Side-chain changes in a minibinder designed against a bacterial peptidyl-prolyl cis-trans isomerase

The target is a bacterial peptidyl-prolyl cis-trans isomerase, modelled with this sequence: MKSILIGLLALVSWNALAQRVRLETDAGSIVLDLYAHKAPGTVANFLRYVDEKRYDGSRFYRVVRMDNQVGSPVKIEVIQGGLQDDTTRQLLPIPQETTQKTGLKHVNGTLSLARGKPDSGSSEFFICINDQPELDFGGKRNPDGQGFAAFGRVVEGMDVVRRIQQGKTGSDAASAQLLQTPIVIRSVRRVQ

The starting design is a helical minibinder of 64 residues: DLAEELRELFEEFEENPDDEEAAESQLKKLVKAFASSDDTSPESFEAFLAAYDPIYKRLRLVRR

The site centres on a target helix bearing Pro40, Gly41, Val43, Ala44, Leu47 and Arg48, and on the preceding loop, which holds Ala36 and His37. Around these lie Trp14, Leu17, Gln19, Lys101, Arg190 and a second loop containing Leu92 and Ile94. Every structure and binding outcome described here comes from computation rather than experiment. Each mutant is made from the running best and compared with it. At first this is the starting design, which cannot be placed on the target with confidence.

1. The first mutant changes Leu49 to Trp and Tyr56 to Trp in the binder's third helix, where neither original residue has assignable contacts. The predicted interaction with the target suffers. The mutant also lacks a reliable pose, so no contact explains the response to the two bulky rings.

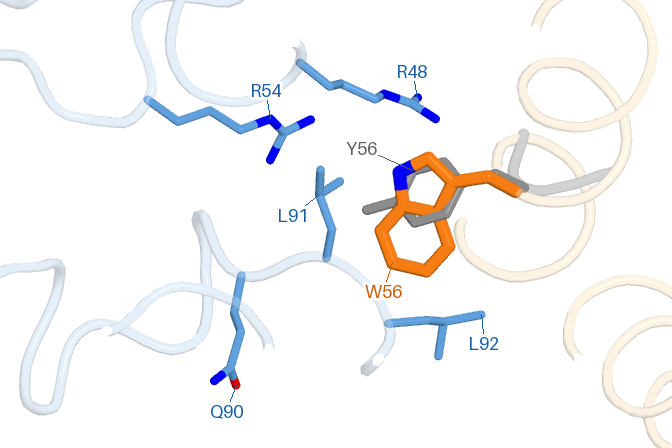
Tyr56 to Trp near target Arg48, Leu91 and Leu92, with the old binder laid onto the new pose, the old side chain in gray, the new one in orange and target residues in blue. In every panel, a dashed line is a polar contact in that particular model; the text counts only contacts that most of the models share.

2. Phe34 to His, in the binder's second helix, is paired with Ser41 to Leu in the following loop. Neither old residue has a known partner. Computation gives this pair weaker binding. One position becomes more polar and the other less so, but the placement remains too uncertain to interpret either change.

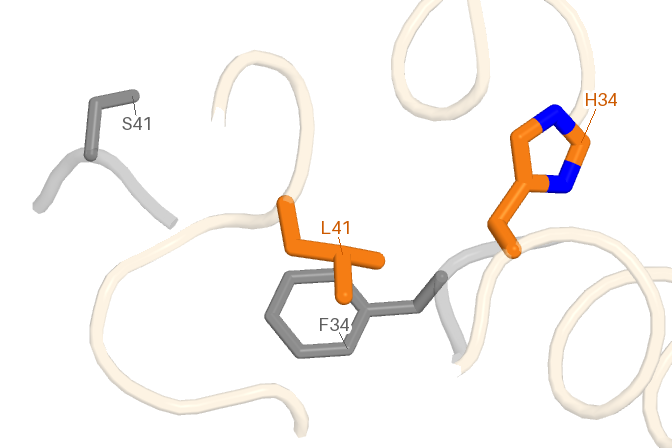
Phe34 to His and Ser41 to Leu, with the old binder laid onto the new pose and no target residue near enough to draw.

3. Thr40 to Ile removes a hydroxyl from the binder's loop, while Phe48 to Met exchanges a ring in its third helix for a flexible chain. Their earlier contacts are unknown. With these mutations, the modelled complex weakens. No dependable pose emerges to show why.

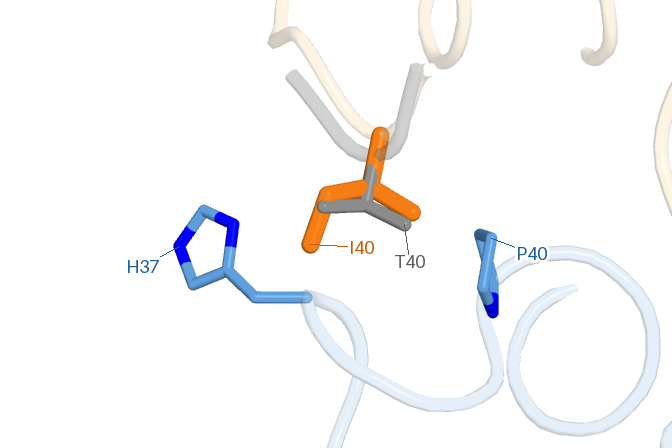
Thr40 to Ile beside target His37 and Pro40, with the old binder laid onto the new pose.

4. Lys28 to Leu replaces a charged residue of the binder's second helix, with no established partner, by a hydrophobic one. Predicted affinity goes down. The loss belongs to this single mutation, although its structural cause is unresolved because the binder still has no settled position.

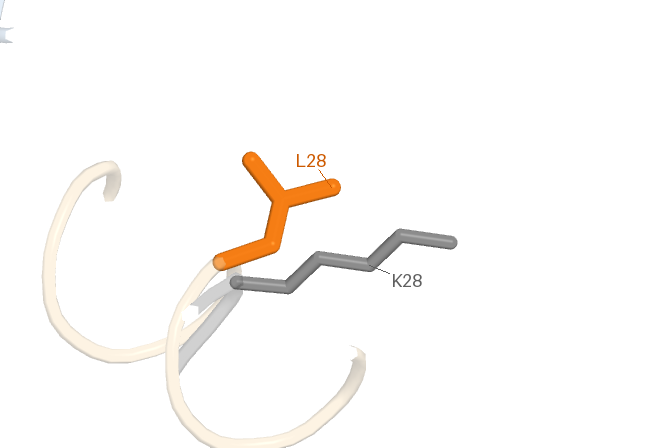
Lys28 to Leu, with the old binder laid onto the new pose and no target residue within drawing distance.

5. Ser37 to Leu and Phe45 to Leu alter the binder's loop and third helix, again at positions without defined contacts. The interaction is predicted to suffer. The mutant cannot be placed reliably, and the effects of the two leucines cannot be separated.

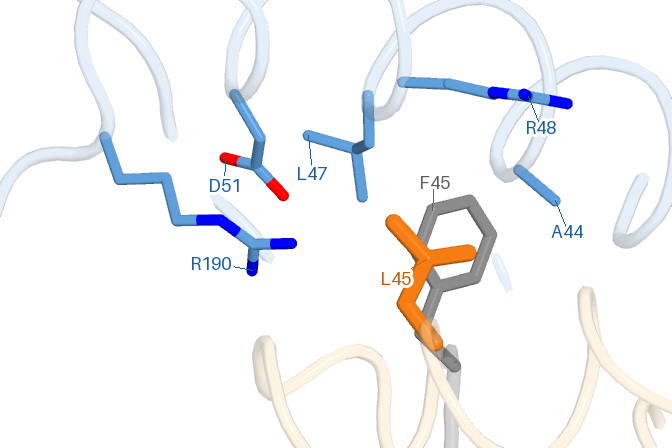
Phe45 to Leu near target Ala44, Leu47 and Arg48, with the old binder laid onto the new pose.

6. Ala35 to Leu enlarges a small side chain in the binder's second helix whose target neighbours are undetermined. The computed result is weaker binding. There are no trustworthy contacts to account for it, and the starting design remains the running best.

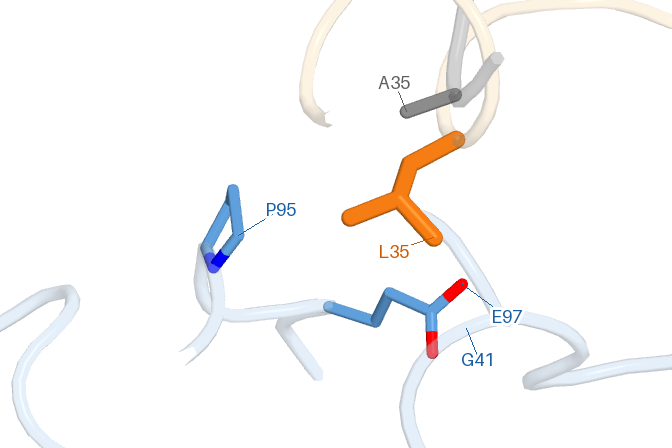
Ala35 to Leu near target Gly41, Pro95 and Glu97, with the old binder laid onto the new pose.

7. Asp53 to Trp and Arg60 to Ala remove two charges from the binder's third helix, neither with an identifiable partner. Owing to this pair, the predicted complex strengthens, and the mutant becomes the running best. The binder now has a defined pose. Its Trp53 lies against target Leu47 and Arg48 and forms a hydrogen bond to the backbone of target Ala44, while its Ala60 meets target Leu92. Tryptophan plausibly suits this spot by combining a broad nonpolar face with a hydrogen-bond donor, and alanine may sit beside leucine more comfortably than arginine does. Either mutation, or both, could supply the gain.

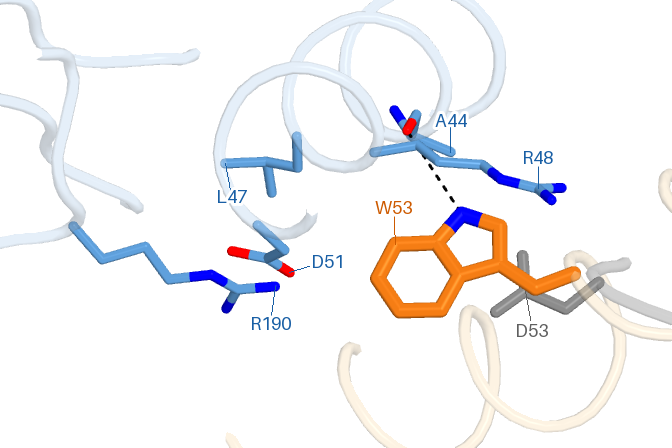
Asp53 to Trp with target Ala44, Leu47, Arg48, Asp51 and Arg190.

8. Phe34 to Val shrinks a second-helix binder residue that rests on target His37 and Pro40. Predicted affinity rises sharply, and the mutation is carried forward. Valine keeps both partners, while binder Phe45 loses its contact with target Leu47. The contacts alone do not explain so large a gain, but the compact side chain may let the binder settle more favorably against the target.

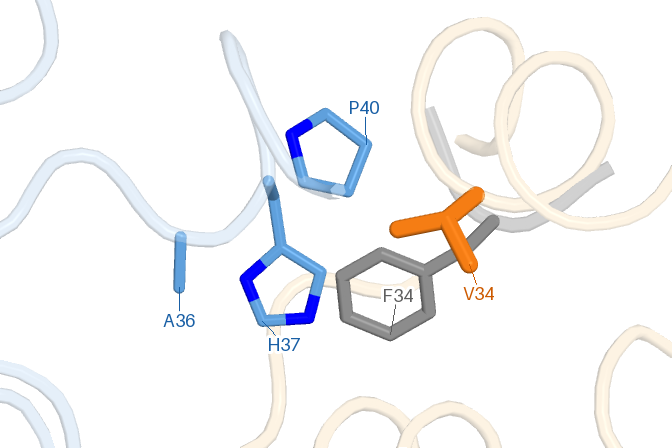
Phe34 to Val beside target Ala36, His37 and Pro40.

9. Phe45 to Trp and Phe48 to Ile change two rings in the binder's third helix. The first contacts target Gln19, Ala36, His37, Pro40 and Val43, and the second contacts target Pro40. The predicted interaction suffers greatly, and the pose becomes uncertain. Tryptophan may be too large for the space around binder position 45, or isoleucine may cover the proline poorly. Both phenylalanines are retained.

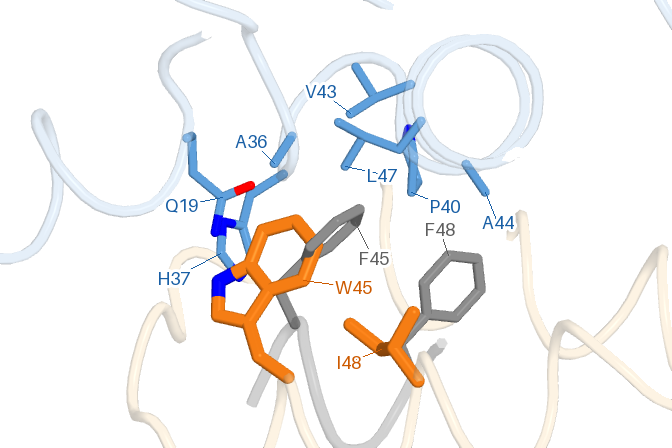
Phe45 to Trp and Phe48 to Ile, laid onto the earlier design's pose, near target Gln19, Ala36, His37, Pro40 and Val43.

10. Ala35 to Met is combined with Thr40 to Glu. In the running best, the second-helix alanine touches target Pro40 and the loop threonine touches target His37. Computation gives tighter binding, and both mutations are kept. Met35 preserves the proline contact and reaches target Lys101 and Thr102, while Glu40 stays against the histidine. Elsewhere, binder Tyr52 gains contact with target Gly41, and binder Val31 eases away from target Pro40. Binder Tyr56 trades packing against target Arg48 and Leu91 for a hydrogen bond to the backbone of target Pro93. Methionine's reach may help, but its share cannot be separated from that of the glutamate.

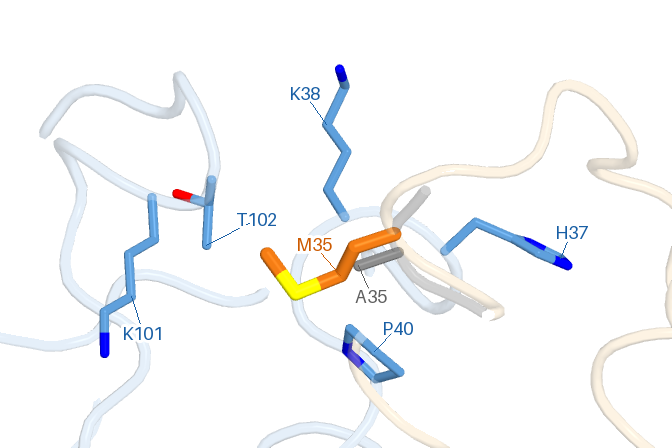
Ala35 to Met with target His37, Lys38, Pro40, Lys101 and Thr102.

11. Val31 to Ile and Pro42 to Asp affect the binder's second and third helices. The valine only grazes target Pro40, Gly41 and Glu97, and the proline lightly brushes target Ala16. With these mutations, the modelled complex weakens markedly, so neither is kept. Ile31 packs against target Pro40, but Asp42 makes only glancing contact with target Asn15, Ala18 and Gln19. Binder Ser41 and Ser44 both lose their hydrogen bonds to target His37. One possibility is that the rigid proline, at the start of the third helix, helps hold these serines in place.

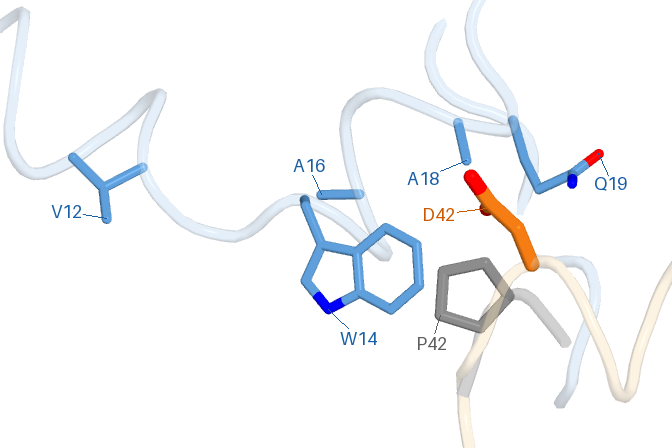
Pro42 to Asp near target Trp14, Ala16, Ala18 and Gln19.

12. Ser41 to Thr accompanies Tyr56 to Asn. The binder's serine forms a hydrogen bond through its backbone to target His37, while its tyrosine bonds to the backbone of target Leu92 and Pro93 and lies against Leu92 and Ile94. Predicted affinity falls steeply, leaving the running best unchanged. Thr41 has no lasting contact, and Asn56 keeps only the bond to target Pro93. Binder Ser44 loses its bond to target His37, and binder Met35 leaves target Lys101 and Thr102, although binder Val31 gains packing against target Pro40. The branched threonine may disturb the loop, the short asparagine may leave a gap, or both.

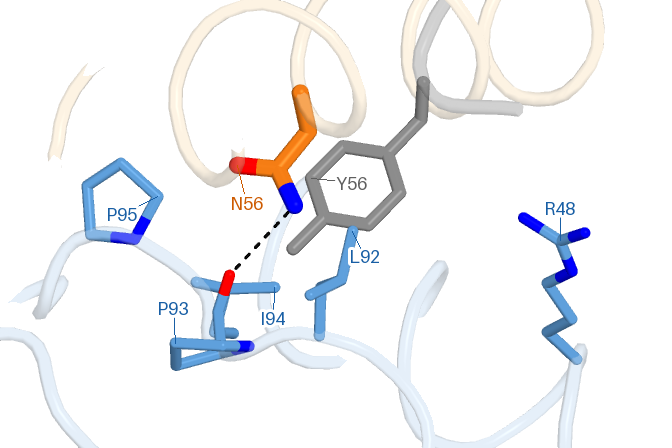
Tyr56 to Asn with target Arg48, Leu92, Pro93 and Ile94.

13. Ala47 to Val enlarges a residue of the binder's third helix that makes no consistent contact with the target. The predicted interaction is essentially unaffected, and alanine stays. Valine finds no steady partner either, which probably explains the indifference.

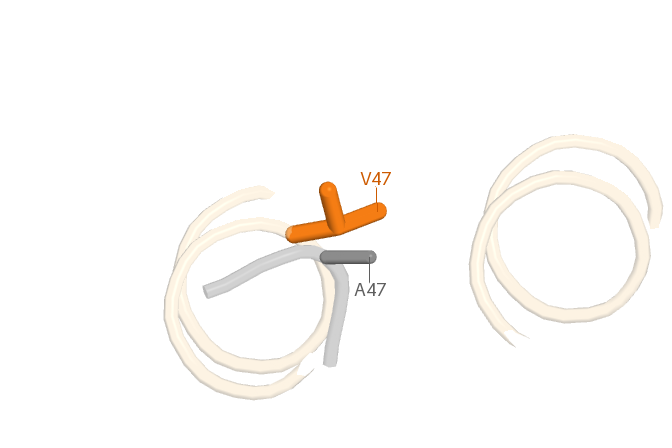
Ala47 to Val, with no target residue close enough to draw.

14. Val34 to Asp is paired with Glu46 to Asn. The binder's valine sits against target His37 and Pro40, and its third-helix glutamate forms a salt bridge with target Arg190. Computed binding is far weaker, and the mutant is discarded. It has no reliable pose. Burying a carboxylate against proline is likely to be costly, and a shorter, neutral amide cannot form the salt bridge, so either mutation could be responsible.

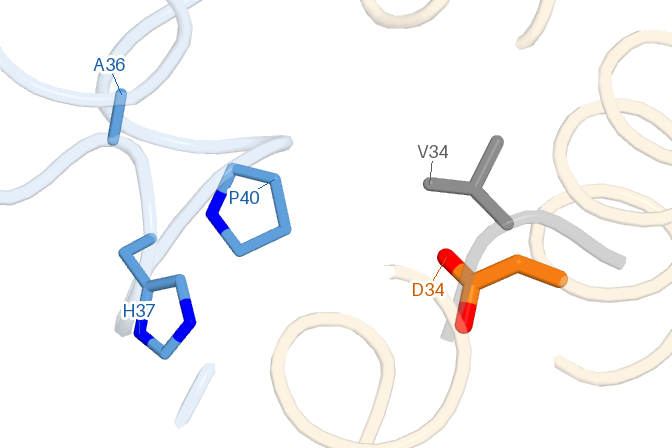
Val34 to Asp beside target Ala36, His37 and Pro40.

15. Ser41 to Tyr and Tyr56 to Trp enlarge two binder residues, the first bonded through its backbone to target His37 and the second engaged with target Leu92, Pro93 and Ile94. Owing to these mutations, the complex is predicted to weaken greatly, and the running best stands. The mutant cannot be positioned with confidence. Crowding at either position is plausible, but no contacts are available to confirm it.

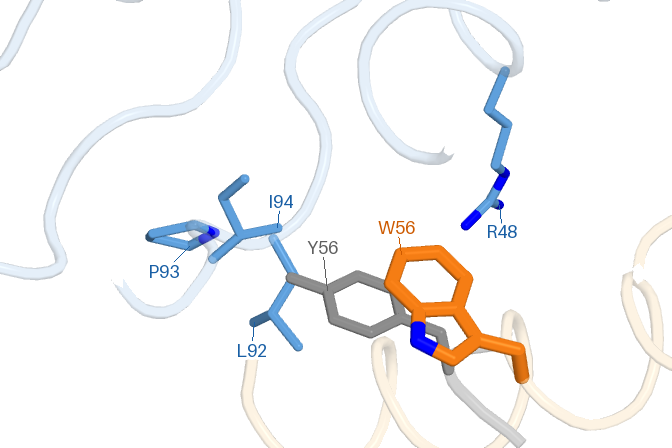
Tyr56 to Trp, laid onto the earlier design's pose, near target Arg48, Leu92, Pro93 and Ile94.

16. Val31 to Ile is now combined with Tyr56 to Gln. The binder's valine skims target Pro40, Gly41 and Glu97, and its tyrosine holds the target loop from Leu92 to Ile94. Predicted affinity goes up, and both mutations are carried forward. Ile31 packs against target Gly41, which binder Tyr52 no longer does, and Gln56 exchanges the loop contacts for a hydrogen bond to target Arg48. Glutamine is one methylene longer than asparagine, which may let its amide reach the arginine. Neither mutation is isolated, but the presence of Ile31 here suggests that the loss in mutant 11 arises from Asp42 or from that particular pairing.

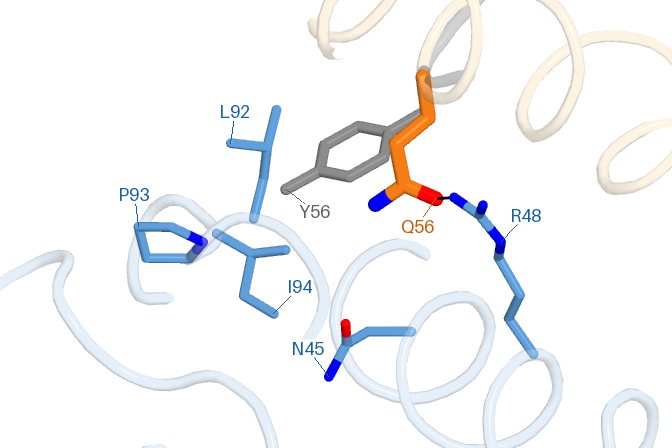
Tyr56 to Gln with target Asn45, Arg48, Leu92, Pro93 and Ile94.

Mutant 16 is the overall best, with a confidently modelled interface and far better predicted binding than the starting design. It carries Val31 to Ile, Phe34 to Val, Ala35 to Met, Thr40 to Glu, Asp53 to Trp, Tyr56 to Gln and Arg60 to Ala.

Its sequence is: DLAEELRELFEEFEENPDDEEAAESQLKKLIKAVMSSDDESPESFEAFLAAYWPIQKRLALVRR

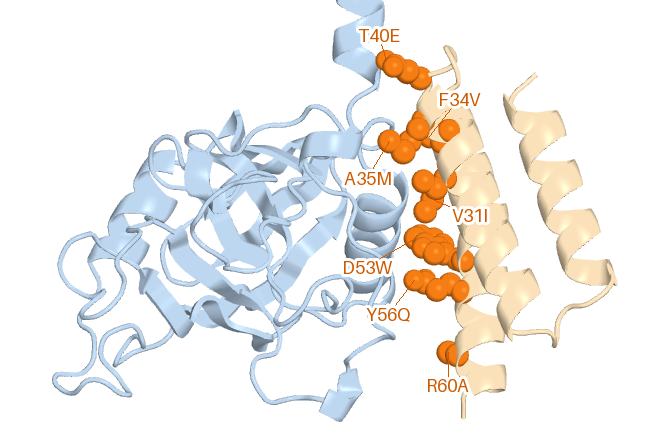
The whole final complex, with the target in pale blue, the binder in pale orange and the side chains that differ from the start as orange spheres.

The predictions favor a binder that covers target Pro40 and its neighbours with nonpolar side chains of suitable size. The clearest evidence is at binder position 34, where compact valine does far better than phenylalanine. Binder Met35, Phe45 and Phe48 surround the same proline, and binder Ile31 covers target Gly41. Further along, binder Leu49 and Tyr52 meet target Ala44, while binder Trp53 bonds to that residue's backbone and lies against target Leu47 and Arg48. Binder Leu59, Ala60 and Arg63 gather around target Leu92.

Around this core, the favored design places polar groups beside specific partners: binder Glu40 and Ser44 at target His37, binder Glu46 at target Arg190, and binder Gln56 at target Arg48. Binder Lys57 also touches that arginine, bringing like charges together at a cost that remains untested.

The predictions disfavor a charge at binder position 34 combined with loss of the Glu46 salt bridge, the joint replacement of Phe45 and Phe48, and changes to Ser41 or Pro42 where the binder's loop enters its third helix. All these cautions rest on paired mutations. Added hydrophobic bulk is not enough in itself, and it appears in improved designs only where the new side chain has a target surface to lie against.